Side-chain replacements in a minibinder against a Desulfovibrio protein

The target was a phosphoribosyltransferase domain-containing protein from uncultured Desulfovibrio sp.

Target sequence: MEKLVQTYAAGRLELEIARADLPAEALFDFAERQNPRRVFLFVSKVLGRHIPVTPSVMRDVQQRLADSITLPPDMQTLFVGMAETAVGLGAGVFRRCRETCPDSCYLASTRHTFAAPRLAEFDEAHSHAMRHILYRPRGVTLGEKPLHLVAVDDEMTTGDTFLHLCEALHGAGLPLRRVTRVVIVDWSPAAAKAALPWPGEVISLLQGTWHWTPTPGYPPTPFPARVEQGAGGEPVSRRQDWGRFGMLEPDLQPWPEVREQPGRRVLVLGTGEFVWPPFLLAERLEREGADVRFGATTRSPIKPGLAIRHRLEHGDNYGFGISNYLYNVDPEAYDSIYLCCETGAEALDRELLRHLHKAVVLEYDHA

Starting binder sequence: MKKIYVLMVKSGDKYRPYIFDDKDKLEEKIEKAKKSGDSISLIEFELKDGYSLEFEKLEEGNVVLRFKN

Predicted complex (target, then binder):
């Protein structure tokens, strides 16, 4: 059993790793969030959100997780990616499984409100500000066969978010028969895994536990003033979804063909939940010989220090009136930067654009 | 298929985007930038049949590309 220790000003984090398919240092690093309930944060080195990551590393993780999933051929399989961190990861797992599972579709959860039929809604554990909406997928009928849910998230701690998802789908009348929980890192107790009332597997690349010892008397870190704690207003999203209304063909490339010279250092950035089509662009550029990193803007407030070497605060591009962040991006480290948005480019914050002054903005055109 | 060229010219700390669909005019601009000692970066886009390009230069200096079908 491997043991890791990370010291913070606010306390001491001890990890005990029971199983790892890849070294812990390849999967995550340590940061500090501004949240009085839990100070420590694991920032992924394989998701492309807080730390830019090569597409090949991201794809390897997607394939490793997907290849461990048992896919019964007599069931319809619904893949669900949990907004916001796992919408791309979920799409990648689906892409790999789709090759041998033709009666399947992918559905991204979202915080965004659309005038479209809803399938279900659920909350994350202990986070009343993180509502997940599932819209009814287009071009597929759910419920004609027993349903296998493959639910994808970046990590599992209590398992409550997965339970809430399962309960919401069951309550919507879906014939849920099997549930596979797929995460990069599993921190959950065995009892929490066993408590889910549907049979299935838990798939992870690393399994362990953590213990936090607070520093006595250390004051809480202030929460950023621009982070809204309640439900936001109606988001302004006038473009087509990219998994929110279902996905059957994961490799559809909506962008024109783009060419970079081999060896050029390229950054491709998604914005918020808009990550899968930008990832496909990044993947193609890497395959053609560019030195590519993929990242995205995020709403998560993380304290600079440890794994967070740079932070840019800017406004969100969805009309929520909240802060967003870009982490660990030095524009001068790249020859080319693509900033990809599903909103109109006019919604992009001026501070983001000024920081990324060399970026070419790719605005999606929706049919 | 039609090719579109986006040429980024760095003069000092400022980036200026230029868009071409004519390779001869692209090469003329590249030569001028090189003679001035400016750094350049060239991106090629291949438009699929039925797509058109719209672009806008923002006050911040960025170019926005919109591909429509």
């Amino acid at each position: 059993m491997e043991k890791l220790v990370q010291t913070y000003a606010a306390g001491r984090l001890e990890l005990e790793i029971a199983r790892a398919d890849l070294p812990a240092e390849a999967l995550f690093d340590f940061a500090e969030r501004q949240n009085p309930r839990r100070v420590f944060l694991f920032v992924s080195k394989v998701l492309g959100r807080h730390i830019p990551v090569t597409p090949s590393v991201m794809r390897d993780v997607q394939q490793r997780l997907a290849d461990s999933i048992t896919l019964p051929p007599d069931m319809q399989t619904l893949f669900v990616g949990m907004a916001e961190t796992a919408v791309g990861l979920g799409a990648g797992v689906f892409r790999r499984c789709r090759e041998t599972c033709p009666d399947s579709c992918y559905l991204a959860s979202t915080r965004h409100t659309f005038a479209a039929p809803r399938l279900a809604e659920f909350d994350e554990a202990h986070s009343h500000a993180m509502r997940h909406i599932l819209y009814r997928p287009r071009g597929v009928t759910l419920g004609e066969k027993p349903l296998h849910l493959v639910a994808v998230d970046d990590e599992m701690t209590t398992g409550d978010t997965f339970l809430h998802l399962c309960e919401a789908l069951h309550g919507a009348g879906l014939p849920l028969r099997r549930v596979t929980r797929v995460v990069i890192v599993d921190w959950s107790p065995a009892a929490a895994k066993a408590a889910l009332p549907w049979p299935g597997e838990v798939i992870s690349l690393l399994q362990g536990t953590w213990h936090w010892t607070p520093t006595p008397g250390y004051p809480p870190t202030p929460f950023p003033a621009r982070v809204e704690q309640g439900a936001g207003g109606e988001p302004v999203s006038r473009r087509q979804d990219w998994g929110r209304f279902g996905m059957l063909e994961p490799d559809l490339q909506p962008w024109p063909e783009v060419r970079e010279q081999p060896g050029r250092r390229v950054l491709v950035l998604g914005t918020g939940e808009f990550v899968w089509p930008p990832f496909l662009l990044a993947e193609r550029l890497e395959r053609e010989g560019a030195d590519v990193r993929f990242g995205a803007t995020t709403r998560s407030p993380i304290k600079p220090g440890l794994a967070i070497r740079h932070r840019l605060e800017h406004g969100d591009n969805y009309g929520f009136g909240i802060s967003n962040y870009l982490y660990n991006v030095d524009p001068e480290a790249y020859d080319s930067i693509y900033l990809c948005c599903e909103t109109g480019a006019e919604a992009l914050d001026r501070e983001l654009l000024r920081h990324l002054h060399k970026a070419v903005v790719l605005e999606y055109d929706h049919a | 298929m039609k090719k579109i060229y986006v040429l980024m010219v760095k003069s000092g700390d400022k980036y200026r985007p230029y868009i071409f669909d004519d390779k001869d005019k692209l090469e003329e601009k590249i030569e001028k930038a090189k003679k001035s000692g400016d750094s350049i970066s060239l991106i090629e886009f291949e438009l699929k049949d039925g797509y058109s390009l719209e672009f806008e230069k923002l006050e911040e200096g960025n170019v926005v590309l919109r591909f429509k079908n």

All structures and effects on binding described here came from computation, and none was measured.

The first step combined F45Y with E60T and was predicted to diminish binding sharply, so the starting design remained the incumbent. In the binder's third strand, Phe45 had rested against target Val258 and Leu362 (all residues numbered above 69 are the target's), whereas the more polar tyrosine kept only Val258. Thr60, in a loop, touched Leu353 and Arg354 but lacked the glutamate's salt bridge to Arg350. Either change could have been responsible.

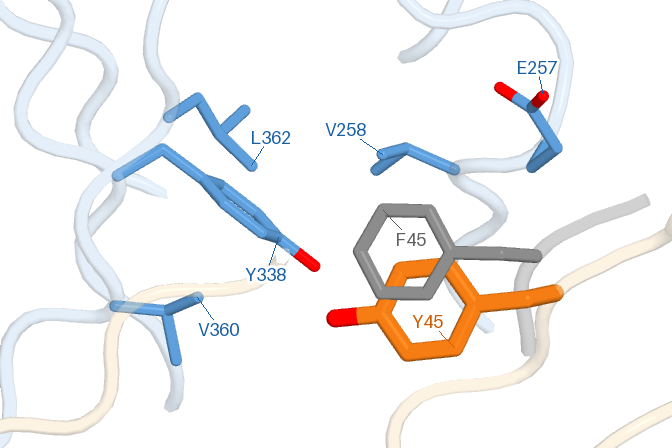
F45Y beside target Val258 and Leu362, with the old side chain in gray, the new one in orange and target residues in blue. Each close-up shows one of several predicted models, with close polar atoms joined by dashes; a bond that most other predictions lack is treated as absent in the text.

Pairing I43S with F45L left predicted binding about the same, and neither was kept. Ser43, also in the third strand, stayed against Tyr338 and added a hydrogen bond to it. Leu45 retained Val258 but not Leu362, which suggested that the latter contact was dispensable.

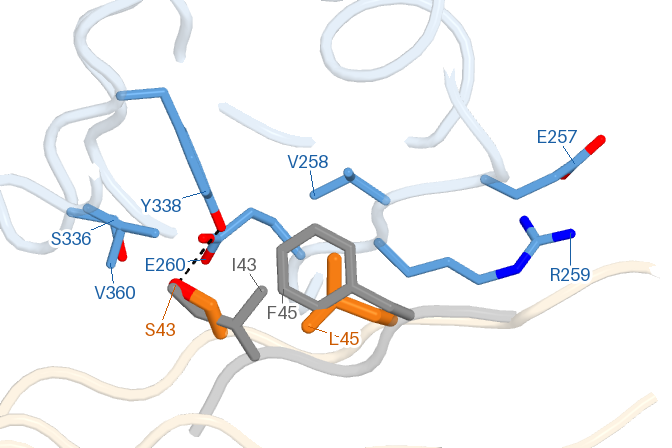
I43S and F45L near target Val258 and Tyr338.

I43H with N62F was computed to be strongly unfavorable. His43 hydrogen-bonded to Tyr338 and extended to Ser336 and Val360. In the fifth strand, Asn62 had bonded to the backbone of Leu356 and Ala359, while phenylalanine simply lay against Leu353 and His357. A bulky ring unable to make such bonds may have suited that site poorly.

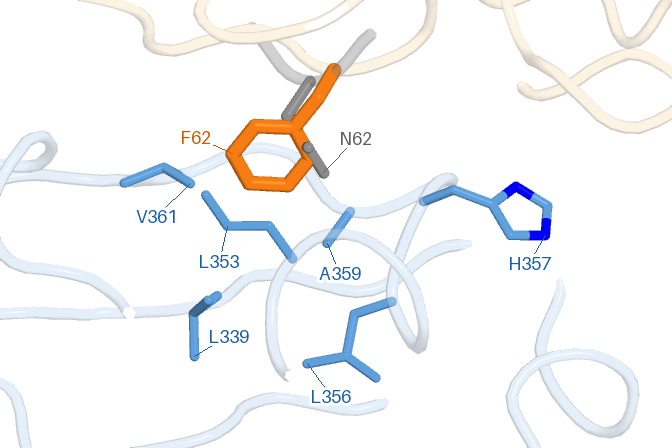
N62F among target Leu353, Leu356, His357 and Ala359.

The replacements E44D and E59D gave a predicted loss. Both preserved the charge while shortening the side chain. Asp44 maintained the third strand's backbone hydrogen bond to Arg259, but Asp59, in a loop, lost the salt bridge to Arg350, perhaps for lack of reach.

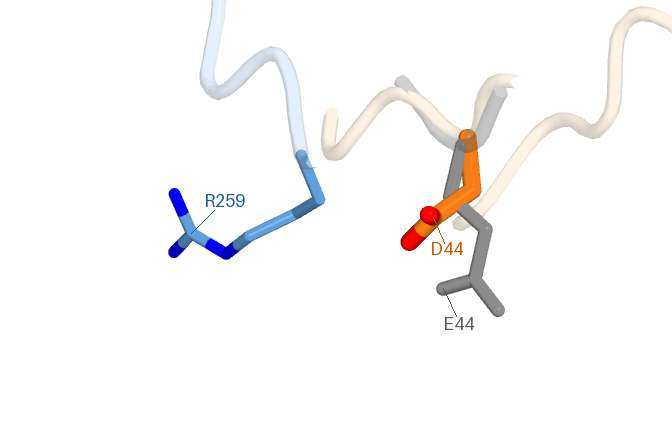
E44D next to target Arg259.

A design carrying D13E and L65Q greatly underperformed the incumbent in silico. Loop residue 13 had only grazed His357 and now made no lasting contact. In the fifth strand, Leu65 had covered Val360 and Leu362; glutamine kept Leu362 and bonded to Glu257, but gave up Val360 and a backbone hydrogen bond to Glu363. Placing an amide on this hydrophobic patch was the likelier cause.

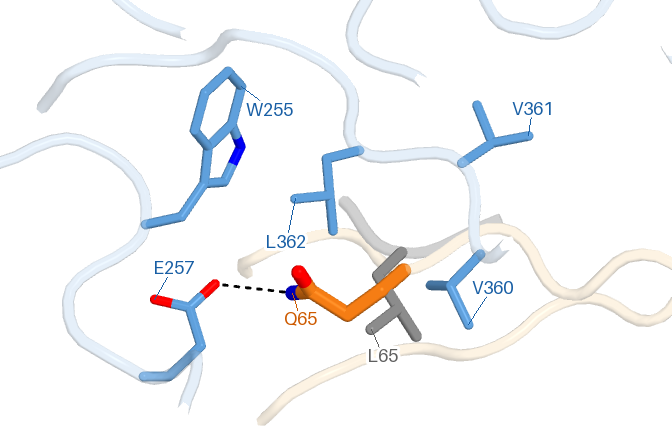
L65Q with target Glu257, Val360 and Leu362.

The next step, M8F with N62S, was predicted to boost binding greatly, and both replacements entered the incumbent. In the first strand, Met8 had scarcely reached Lys358, whereas Phe8 lay against both Lys358 and Val360. Ser62 gave up Leu353 and Leu356 but kept the hydrogen bond to the Ala359 backbone, and neighboring Val63 gained its own backbone bond to Ala359. The smaller polar residue may have let the strands pair more fully, although its effect could not be separated from that of Phe8.

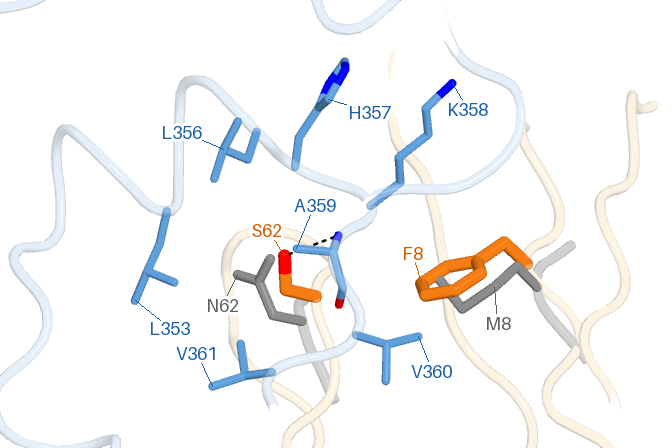
M8F and N62S around target Lys358, Ala359 and Val360.

K10Y and E60S together brought a large predicted loss. Lys10, in the first strand, had formed a salt bridge with Glu332, while tyrosine only brushed Arg264, Asp335 and Ser336. Ser60 retained Leu353 but lost Arg354 and the bridge to Arg350, and the bridge from binder Glu59 disappeared as well. The removal of complementary charges plausibly accounted for the result.

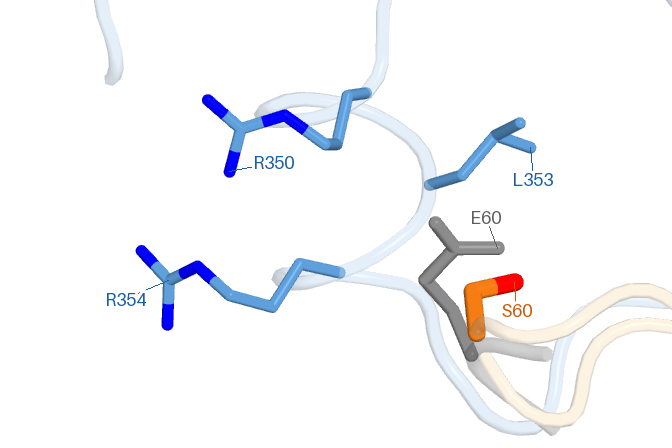
E60S facing target Arg350, Leu353 and Arg354.

V64A with F67K, both in the fifth strand, was predicted to impair binding severely. Val64 had fitted against Ala345, Val361 and Glu363, a surface that alanine hardly reached. Lys67 exchanged the ring's contact with Pro256 for a salt bridge to Glu257. The new charge pair apparently did not make up for the lost nonpolar packing.

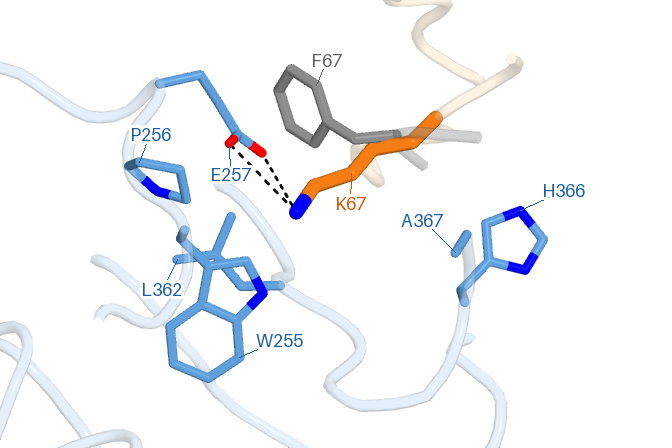
F67K near target Pro256 and Glu257.

The combination of F8Y and E59K was computed to be unfavorable. Tyr8 stayed on Lys358 but traded the Val360 contact for a hydrogen bond to the Ala359 backbone. Reversing the charge at position 59 removed the salt bridge to Arg350, as aspartate had done, although neither was tested alone.

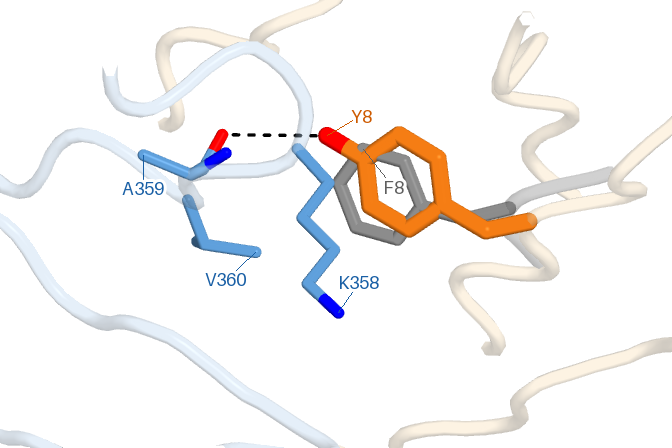
F8Y alongside target Lys358, Ala359 and Val360.

With S41N and R66T, the design outperformed the incumbent in silico and took its place. In the third strand, Asn41 preserved the serine's hydrogen bonds to Arg264 and the Asp335 backbone, added one to Ser336 and settled against Asp335. An amide, which both donates and accepts hydrogen bonds, seemed well matched to this polar site. In the fifth strand, Thr66 replaced the arginine's salt bridge to Glu363 with a hydrogen bond and may also have contributed.

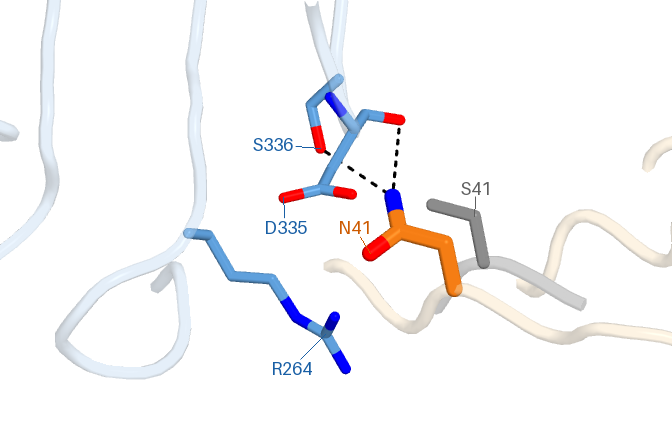
S41N among target Arg264, Asp335 and Ser336.

E46Q with F67D was predicted to diminish binding drastically. In the incumbent, third-strand Glu46 had bridged to Arg259 and Phe67 had rested on Pro256. The replacements removed the charge and the ring behind those contacts, but the variant could not be placed reliably on the target, so its own contacts were unknown.

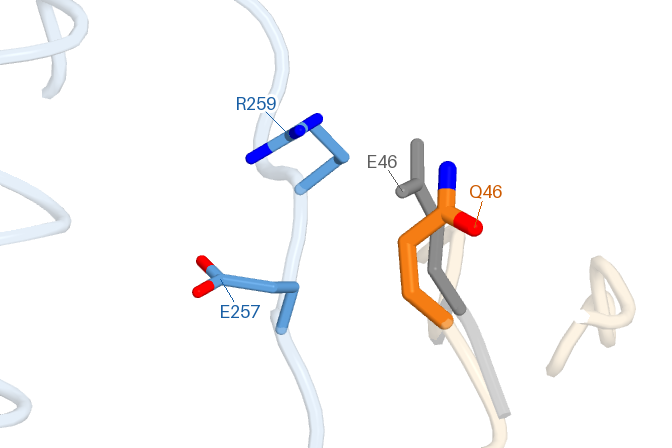
E46Q laid onto the earlier design's pose, beside target Glu257 and Arg259.

Introducing N41Q and E46D produced a large predicted loss. The longer Gln41 left the asparagine's hydrogen-bond partners for Lys358 and the Tyr334 backbone. Asp46 kept both the salt bridge to Arg259 and the backbone bond to Glu257, but binder Glu44 lost its backbone bond to Arg259, suggesting that the third strand had shifted.

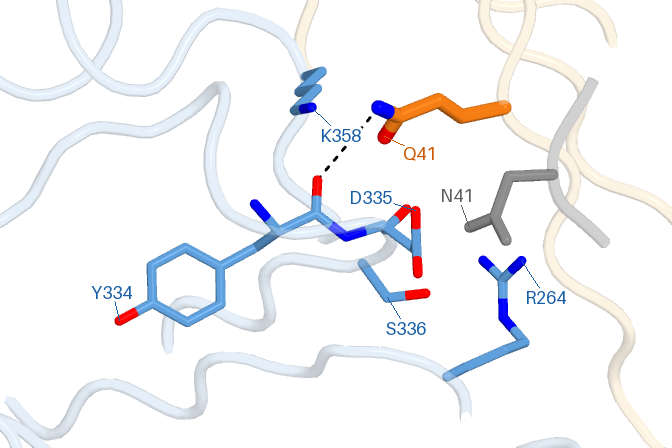
N41Q with target Arg264, Tyr334, Asp335 and Lys358.

I43L and V63L were computed to be highly unfavorable as a pair. Leu43 still touched Tyr338, while Leu63 maintained the fifth strand's backbone pairing but lost the valine's contact with Val360. Elsewhere, binder Leu47 left Pro256 and Leu65 left Leu362. Since both replacements were hydrophobic, side-chain shape may have been the difficulty.

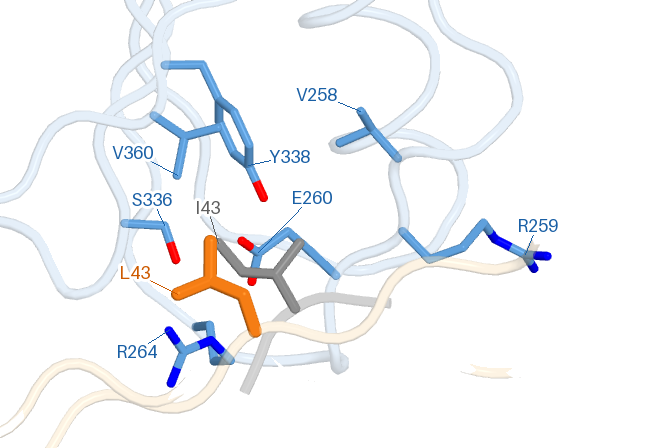
I43L near target Ser336, Tyr338 and Val360.

A step joining N41Q to I43T underperformed in silico by a wide margin. Thr43 remained against Tyr338, as isoleucine had. Gln41 bonded to the backbone of Asp335 and Lys358 but again lost Arg264 and Ser336, supporting the inference that glutamine was too long for this site.

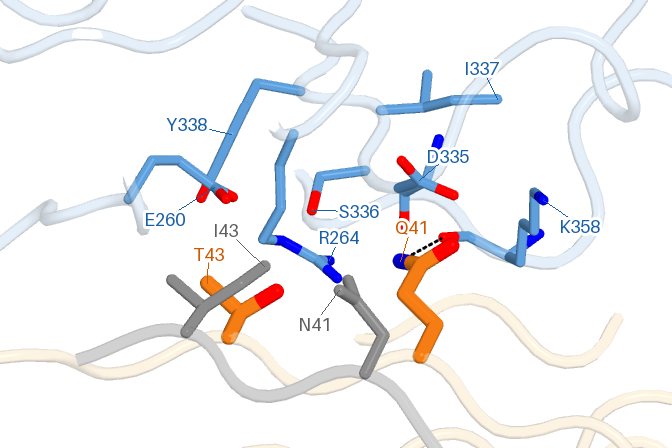
N41Q and I43T beside target Asp335, Tyr338 and Lys358.

V64F with L65A was predicted to impair binding greatly. Phe64 kept Ala345 and Val361 but, despite its size, lost Glu363. Ala65 preserved the backbone bond to Val361 while leaving Val360 and Leu362. Like the earlier glutamine, it pointed to a need for nonpolar bulk at position 65, though Phe64 may have shared the blame.

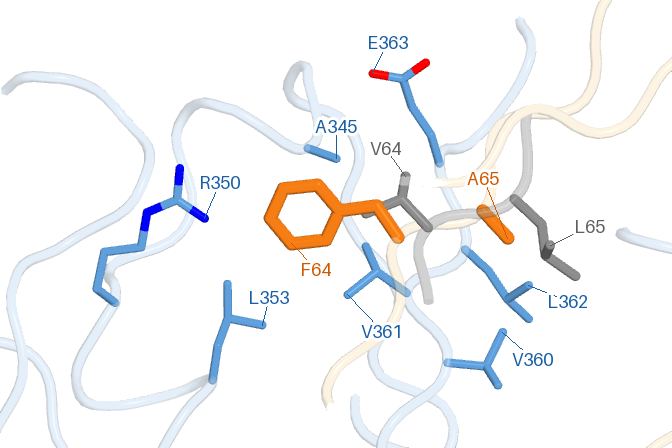
V64F and L65A with target Ala345, Val360, Val361 and Leu362.

F8V and E46F were computed to be roughly neutral and were not carried forward. Val8 lost the ring's contacts with Lys358 and Val360. Phe46 kept the backbone bond to Glu257 and, in place of the salt bridge, lay along Glu257 and Arg259. Either the lost contacts mattered little or new packing offset them.

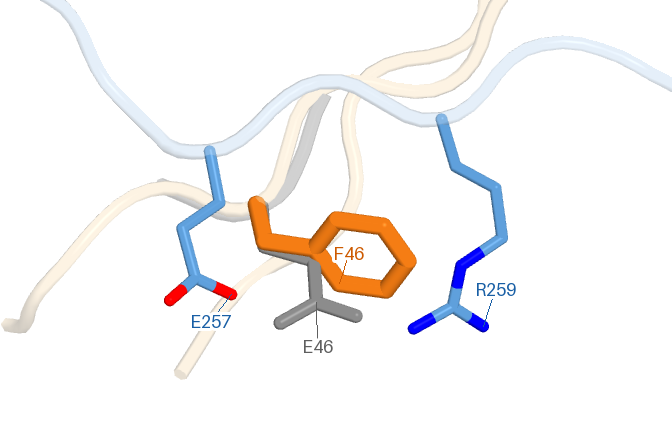
E46F next to target Glu257 and Arg259.

Y51W with L65M yielded a predicted gain, and both were retained. Tyr51, in a loop, had made no persistent contact, whereas the larger tryptophan reached Trp255 and Pro256, whose rings offered a nonpolar surface. Met65 kept Val360 and the backbone bond to Val361 but released Leu362, which binder Phe45 regained. The tryptophan's added packing was a plausible explanation, though it was not isolated.

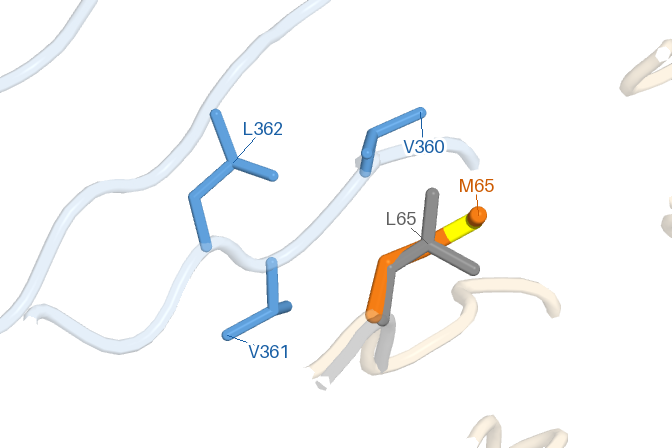
L65M beside target Val360, Val361 and Leu362.

This last incumbent was the best design overall. It carried M8F, S41N, Y51W, N62S, L65M and R66T, and far outperformed the starting design in silico.

Final binder sequence: MKKIYVLFVKSGDKYRPYIFDDKDKLEEKIEKAKKSGDSINLIEFELKDGWSLEFEKLEEGSVVMTFKN

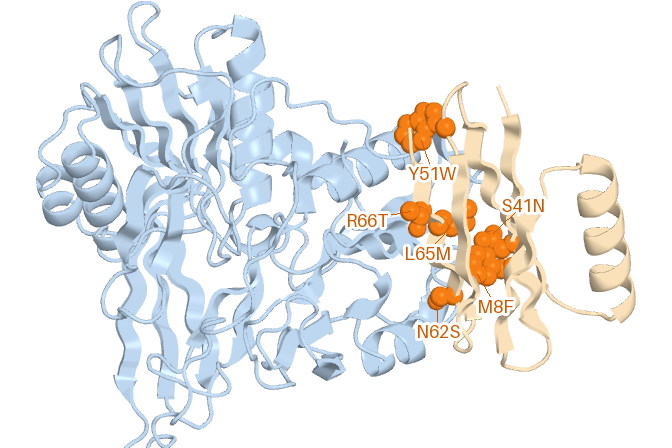
The final complex, with the target in pale blue, the binder in pale orange and side chains that differ from the start as orange spheres.

The predictions favored a binder that paired its backbone with the target's strands, through positions 44 and 46 at Arg259 and Glu257, and positions 63 and 65 at Ala359 and Val361. Because replacements came in pairs, individual preferences remained inferences. The favored nonpolar residues were valine at 63 and 64, leucine or methionine at 65 over Val360, and tryptophan at 51 and phenylalanine at 67 around Pro256. Polar sites were best served by asparagine at 41, a small hydrogen-bonding serine at 62, lysine at 10 opposite Glu332, and glutamate at 60 opposite Arg350. Glutamate was also preferred at 59, although its bridge was absent from the final model.

Positions 8, 43, 45 and 46 tolerated some change in particular combinations, and 66 accepted threonine. The predictions argued against lengthening residue 41, placing a ring at 62, resizing the valines at 63 and 64, making 65 small or polar, charging 67, or removing the glutamates that faced the target's Arg350.